# Reading a Minibinder Interface: RAN Binding Protein 1 from Giardia

The target is RAN binding protein 1 from Giardia, possibly a single domain of it.

Target sequence: MSDTTTSTNTTSTEATKCGEGEVDYFRIRGKVYRFADNEWKERGQGELLIAHNVEKKRYRLLLHRDQTLKCAVNLPLIEGVVIKQMGSSDKAVTLAGLDFSDNEEKQTMFAVKFPEEWMCKNFRTAIESALAGKELKDEDLLEPPKPTKKPDEDVEGETKEEKK

Starting minibinder, 66 residues: QPKFKNPEEALAFYLILAMEEGRYGEEATEEFLREMYKQFPNADESDVEYFREMMRAFREAAEKRQ

Computed backbone of the complex, before any changes:
Amino acid sequence: MSDTTTSTNTTSTEATKCGEGEVDYFRIRGKVYRFADNEWKERGQGELLIAHNVEKKRYRLLLHRDQTLKCAVNLPLIEGVVIKQMGSSDKAVTLAGLDFSDNEEKQTMFAVKFPEEWMCKNFRTAIESALAGKELKDEDLLEPPKPTKKPDEDVEGETKEEKK
Amino acid sequence: QPKFKNPEEALAFYLILAMEEGRYGEEATEEFLREMYKQFPNADESDVEYFREMMRAFREAAEKRQ
């Protein structure tokens, strides 16, 4: 495959790749469920890719399963796509739209789960940025949390109460 | 209505049904919540708020397409 366009020399193990005319916009690993037969069923696990067709000014979300390489998600990021945090988890979102992974248009709901909250937030940011047609810069994305040395000036270790 | 394992699955089912029927209004929202509450009378308010937000988002998305 790629001969000269990317500078990555490592052997790629990622199953999800752009199609012709597309470039990488955003990649993140996650697990995807699809709602079918009245339950959330695992649809695929691997690298989620937002591909950008620059000439046609279109974005789509892709996932090919790690093991089988079969398409698990092929969802154009067009008007009508909905992404919202799931009420049950800071690490998961619902993503709804027209999916073409089964080679026909199908209104679909996906749940996408991540190991960490910052990953979920970055995924939301990237999807929303693509829906808006905006450039996504590394500064728009969170990094993994790191311990910070801070000038401890305030006494705030208190009062975080939640009542139900 | 089908039997669901938890409120999240029930609400997902009703969101799919809303999309299939093109019904995103308050009447549909309340009807679907009543059905969910039959199986999950103690569903957390966060699940309910999530469902209302999703229905609103679908309604708004549908209006933009038209």

Every structure and outcome here is computed, not measured: each effect comes from comparing a structure prediction model's interface scores for two designs, and whether any of them really binds is unknown.

## Helix 1 and helix 3 meet the target

The first variant, F13Y/D47Y, changes one residue on each of two binder helices: position 13 on helix 1 and position 47 on helix 3. Here is the call for F13Y/D47Y: predicted binding is up. The starting design has no placement the model trusts, so the old contacts of F13 and D47 cannot be read. In the variant, Y13 lies against F35 and N38 of the target, while Y47 makes only a light contact with S88. Tyrosine plausibly suits the first site because its ring can sit against aromatic F35 and its hydroxyl tolerates polar N38. The mutations arrive together, so neither earns the credit alone. Both are carried forward, and this variant becomes the template.

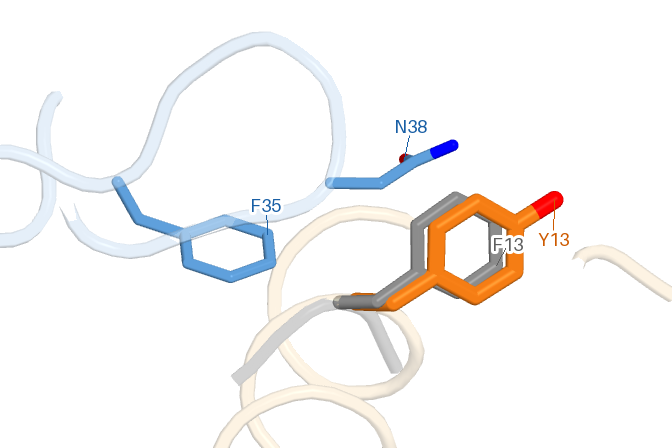
F13Y on the binder, with the old side chain in gray, the new one in orange, and target residues F35 and N38 in blue. Each close-up shows one of several predicted models, with close polar atoms joined by dashes; only those that persist from model to model count as bonds in the text.

## The helix 1 face near F35 and M109

A12I/L15I places two isoleucines on helix 1. Under A12I/L15I, predicted affinity for the target goes down. In the template, A12 rests against target residues F35 and W40, and L15 against M109. With both changes made, the model no longer settles on a placement, so neither isoleucine has contacts to interpret. All the residues involved are hydrophobic, so lost greasiness is not the explanation; the branched isoleucine side chains may simply fit less well. Which one matters more is left open. The template keeps A12 and L15.

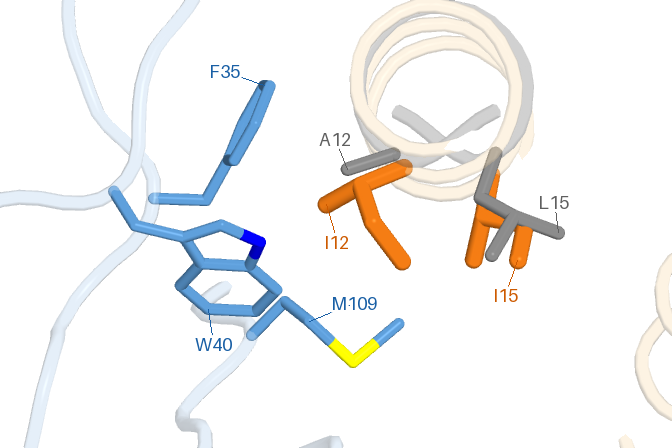
A12I and L15I on helix 1 of the binder, shown with target residues F35, W40 and M109.

L15R tests the second of those positions by itself. Introduce L15R and what you get is a large predicted decline in binding. The template's L15 covers the target's M109, one hydrophobic side chain against another. Arginine brings a long, positively charged group to the same spot, and the model finds no dependable pose for it. The likely reason is that a charge is costly to bury against a greasy methionine. L15 stays in the template.

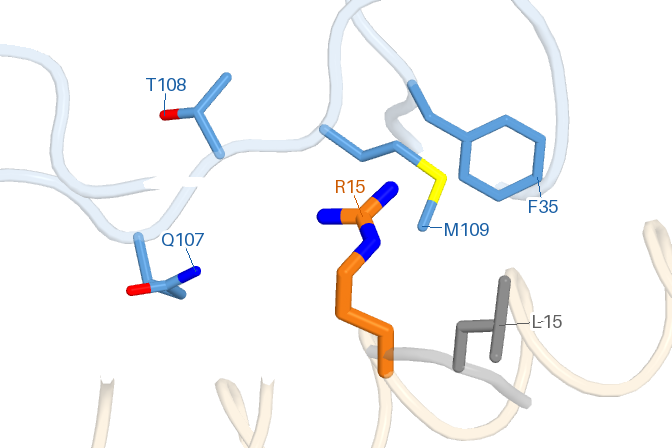
L15R on the binder, shown with target residues F35, Q107, T108 and M109.

## Helix 3 beside the G87–S88 loop

S46L/Y47H alters two neighbors on helix 3, which face a loop of the target. If S46L/Y47H is tested, it should come out behind the running best, by the model's reckoning. Before the change, S46 makes slight contact with G87 and Y47 with S88. Afterwards the placement is uncertain and neither contact can be confirmed. Serine is small and polar, and leucine is larger and greasy, which may sit poorly beside a loop; histidine also gives up tyrosine's hydroxyl. Because the two mutations come as a pair, their effects cannot be separated. The template retains S46 and Y47.

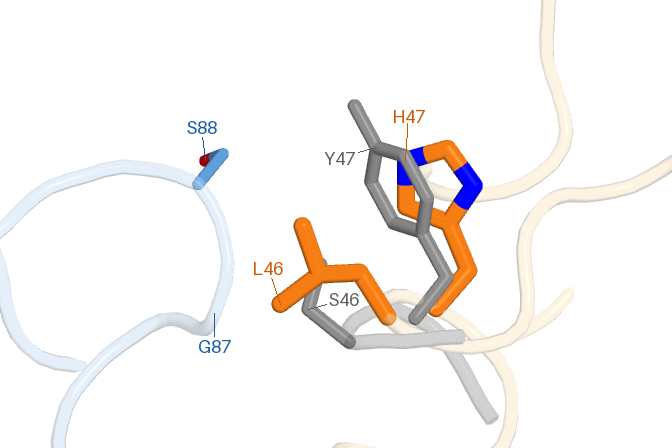
S46L and Y47H on helix 3 of the binder, shown with target residues G87 and S88.

## Both helices, at E39 and at V82

E9W/M54H touches two distant parts of the interface, position 9 on helix 1 and position 54 on helix 3. If E9W/M54H is made, binding to the target is predicted to be poorer. The template's E9 lies against F35 and E39 of the target, with its negative charge uncomfortably close to that of E39. M54 covers V82, K84 and T94. Tryptophan removes the like-charge clash, yet the variant has no reliable pose. Histidine is more polar than methionine, so a weaker fit against V82 may contribute, but the pair does not reveal which change does the harm. E9 and M54 both remain.

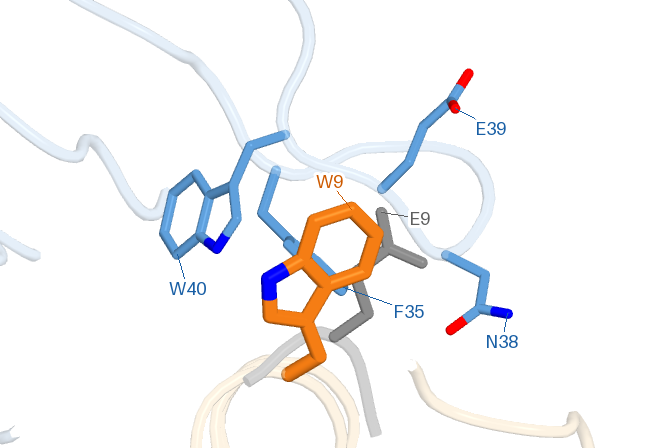
E9W on the binder, shown with target residues F35, N38, E39 and W40.

## Helix 1 again, around F35, W40 and M109

A12G trims the small side chain at position 12 of helix 1 down to nothing. Here is the call for A12G: predicted binding is down. In the template, the methyl group of A12 sits against the target's F35 and W40. Glycine has no side chain to take over that contact, which is a plausible cost, and the model loses confidence in how the variant docks. The template continues with A12.

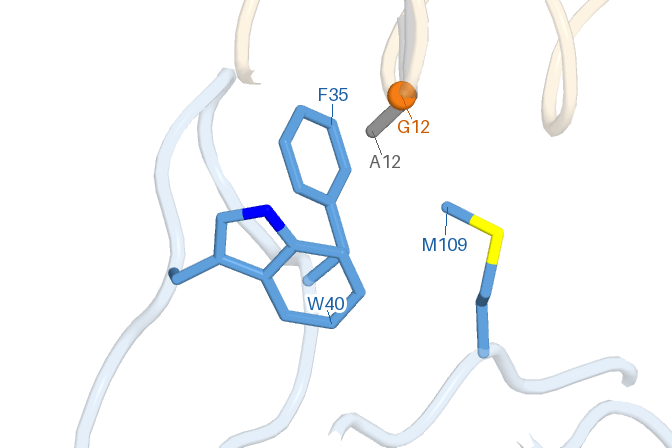
A12G on the binder, shown with target residues F35, W40 and M109.

I16M exchanges one hydrophobic residue for another, one turn further along helix 1. Under I16M, predicted affinity for the target goes up by a large margin. I16 reaches only M109 of the target. M16 keeps that contact and adds F35. Methionine is longer than isoleucine and unbranched, so it can probably span both residues where isoleucine covers one. This single mutation isolates the effect of the position. M16 joins the template, alongside Y13 and Y47.

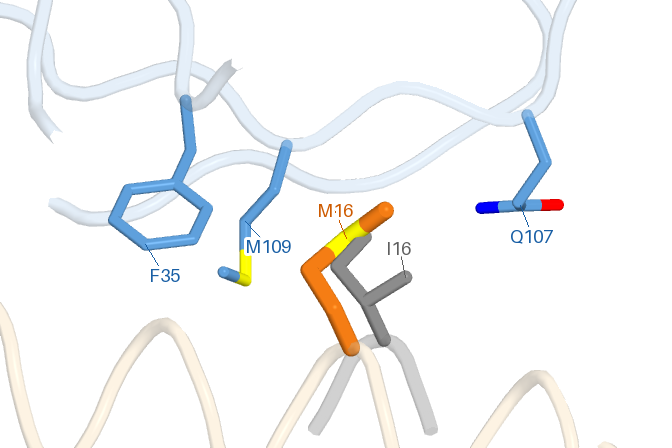
I16M on the binder, shown with target residues F35, Q107 and M109.

A12G/F32G brings glycine back to position 12, now beside M16, and adds a second glycine at position 32 on helix 2. Introduce A12G/F32G and what you get is a predicted improvement in binding. A12 gives up its contacts with F35 and W40, and G12 touches F35 and M109 only lightly. Residue 32 has no steady contact with the target before or after. Elsewhere on helix 1, the binder's M19 now lies against M109. A smaller residue at position 12 may let the neighboring methionines sit closer, but this is uncertain: A12G alone is predicted to weaken binding in the earlier template, and here both F32G and the M16 background differ. The contacts do not say what F32G contributes. Both glycines enter the template.

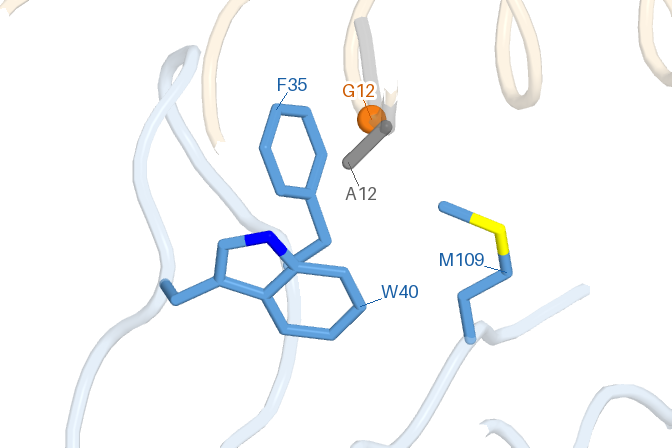
A12G on the binder, shown with target residues F35, W40 and M109.

## Helix 3 across the strands and loops

Y50Q/K64R changes two positions on helix 3. If Y50Q/K64R is tested, it should come out far behind the running best, according to the model. Y50 is a busy residue in the template: it lies against Q85, M86, G87 and T94 of the target and hydrogen-bonds to T94. K64 sits against E79, an opposite charge. Glutamine is polar but lacks an aromatic ring, so it probably cannot cover so broad a patch. Arginine keeps lysine's positive charge, which makes K64R look the milder change, though the pair does not prove it. With the pose now unreliable, no new contacts can be read. Y50 and K64 stay.

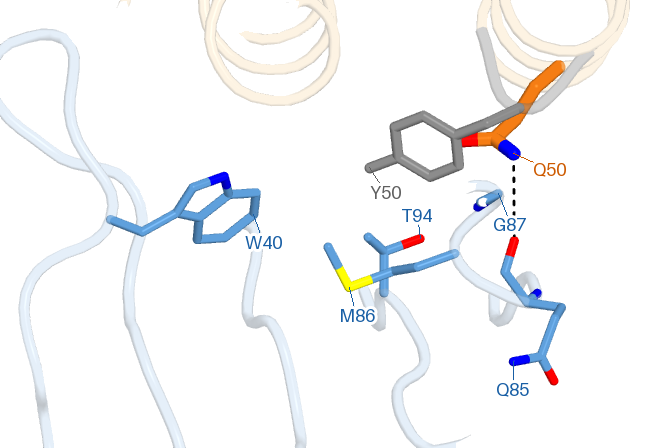
Y50Q on the binder, shown with target residues W40, Q85, M86, G87 and T94.

## The methionine cluster on helix 1

G12L/M19I puts a bulkier residue at position 12 and a branched one at position 19. If G12L/M19I is made, binding to the target is predicted to be much poorer. In the template, G12 only grazes F35 and M109, while M19 lies along Q107 and M109. The model cannot place the variant with confidence. Leucine may crowd a spot where glycine leaves room, and isoleucine is shorter than the methionine it replaces; the two causes cannot be told apart here. The template holds on to G12 and M19.

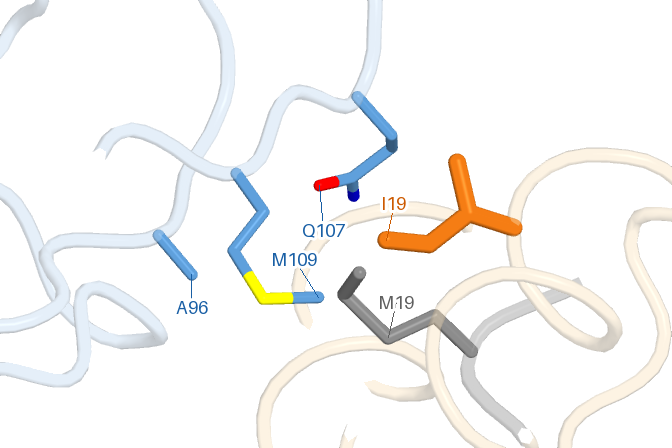
M19I on the binder, shown with target residues A96, Q107 and M109.

## The hydrophobic patch under helix 3

F58N replaces an aromatic residue on helix 3 with a small polar one. Here is the call for F58N: predicted binding is sharply down. F58 covers V82 and A96 on the target's strands, a purely hydrophobic contact. Asparagine's amide has little to gain from two greasy neighbors, and losing the phenyl ring likely leaves them poorly covered. The variant's pose is not dependable. F58 remains in the template.

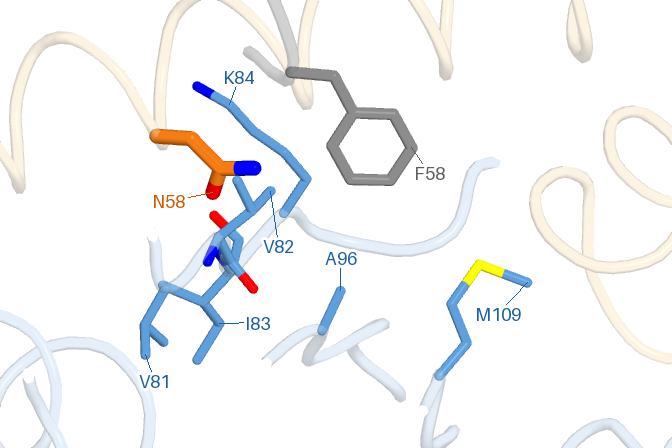
F58N on the binder, with the variant laid onto the earlier design's pose and target residues V81, V82, I83, K84, A96 and M109 shown.

## Position 15, facing M109

L15H returns to the helix 1 leucine. Under L15H, predicted affinity for the target goes down by a wide margin. L15 still rests against the target's M109 in the current template. Histidine is more polar than leucine, a probable mismatch for that greasy partner, and the model again offers no trustworthy placement. Arginine at this position fares similarly. L15 is kept.

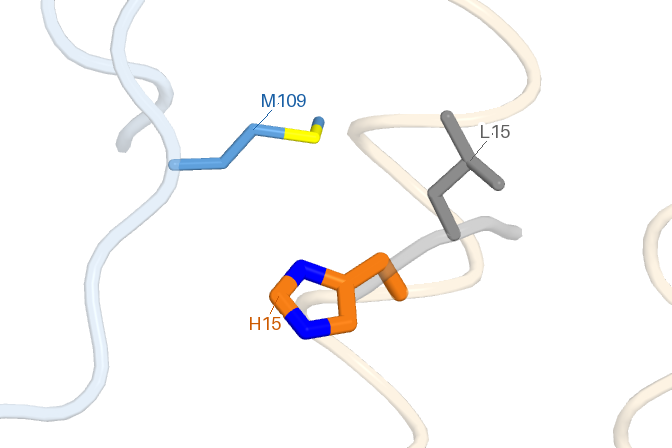
L15H on the binder, shown with target residue M109.

## Helix 3 over V82, K84 and T94

M54L makes a conservative swap in the middle of helix 3. Introduce M54L and what you get is a large predicted decline in binding. M54 touches V82, K84 and T94 of the target. L54 keeps K84 and T94 but loses V82. Leucine is just as hydrophobic in character but shorter, so reach rather than greasiness may be what is missing. One lost contact seems a thin explanation for so large a drop, however. M54 stays.

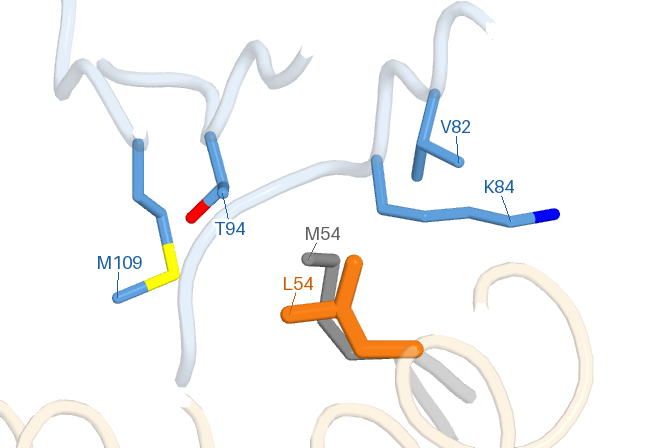
M54L on the binder, shown with target residues V82, K84, T94 and M109.

M54Y tries a large aromatic at the same position. If M54Y is tested, it should come out far behind the running best, the model suggests. The template's methionine contacts V82, K84 and T94 as before, whereas the tyrosine variant has no settled pose. Tyrosine is bulkier and more rigid than methionine, so it may not fit the space that methionine fills. The template still carries M54.

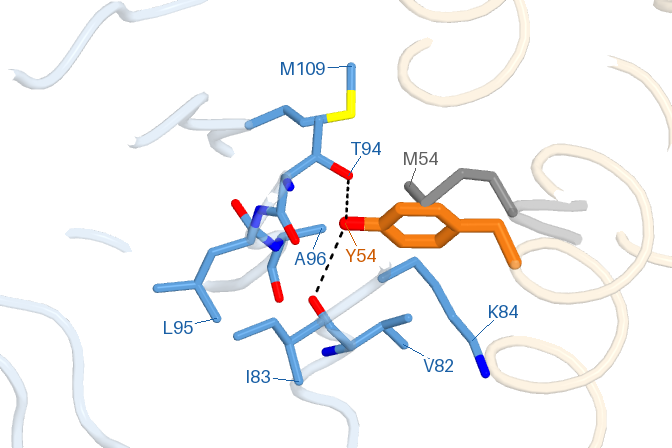
M54Y on the binder, shown with target residues V82, I83, K84, T94, L95, A96 and M109.

E53I changes the neighboring residue on helix 3. If E53I is made, binding to the target is predicted to be poorer. E53 only brushes the target's K84, and I53 actually makes fuller contact with it. The contact gain therefore does not explain the result. Charge might: glutamate is negative and lysine positive, and isoleucine gives up that attraction. E53 remains.

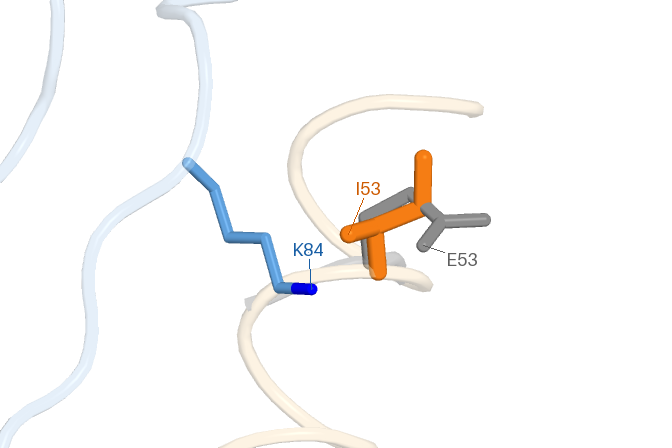
E53I on the binder, shown with target residue K84.

## The start of helix 1, beside E39 and W40

E9N revisits position 9 with a neutral polar residue. Here is the call for E9N: predicted binding is up. E9 lies against the target's E39, negative beside negative. N9 keeps the contact with E39, and its side chain hydrogen-bonds to the backbone of W40. Removing the like charge while staying polar is the likely benefit. N9 is carried into the template.

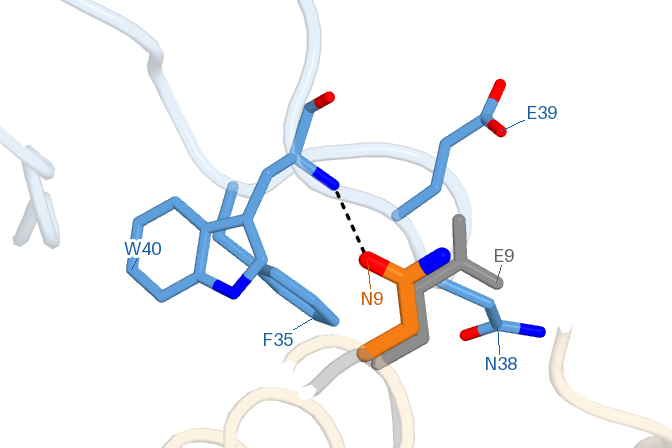
E9N on the binder, shown with target residues F35, N38, E39 and W40.

## The assembled interface

The E9N variant is the overall best. It carries E9N, A12G, F13Y, I16M, F32G and D47Y, and its binding is predicted to be far stronger than that of the starting design, with a pose the model now trusts.

Final design: QPKFKNPENALGYYLMLAMEEGRYGEEATEEGLREMYKQFPNADESYVEYFREMMRAFREAAEKRQ

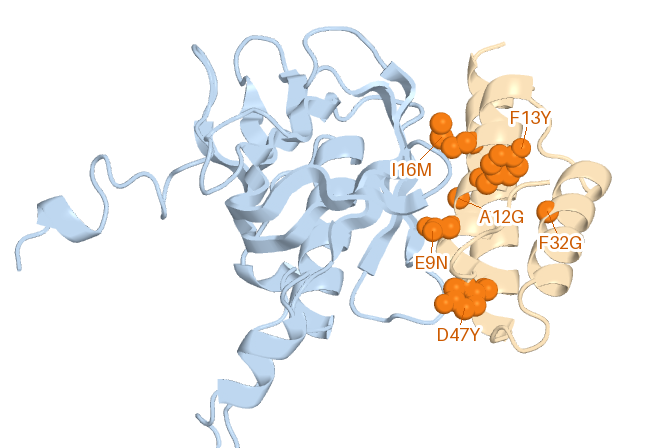
The whole final complex, with the target in pale blue, the binder in pale orange, and the side chains that differ from the start as orange spheres.

## What this target wants from a binder

The predictions favor two helices with different jobs. Helix 1 needs hydrophobic side chains facing F35 and M109 of the target. L15 should stay greasy, since arginine and histidine are each predicted to cost a great deal there. At position 16, methionine is clearly favored over isoleucine. M19 looks valuable too, though its only replacement comes paired with another change. Position 12 seems to prefer a small residue, but whether glycine helps depends on its surroundings. Y13 suits F35 and N38, with its share of the credit unresolved.

Near E39, the predictions favor avoiding negative charge: neutral, polar N9 does better than glutamate, and the final model also shows the binder's K5 in a salt bridge with E39.

Helix 3 needs M54 over V82, K84 and T94, where even leucine is predicted to fall well short, and aromatic F58 over V82 and A96, where a polar asparagine does badly. An acid at position 53 is favored beside K84. Along the loop at G87 and S88, S46, Y47 and Y50 supply polar groups and aromatic rings, and all three form hydrogen bonds in the final model. Replacing them is predicted to hurt, but only in paired changes, so their separate worth remains uncertain.

The broader lesson is to match character first, then shape: keep charge and strong polarity off the greasy strands, and do not assume that one hydrophobic residue can stand in for another.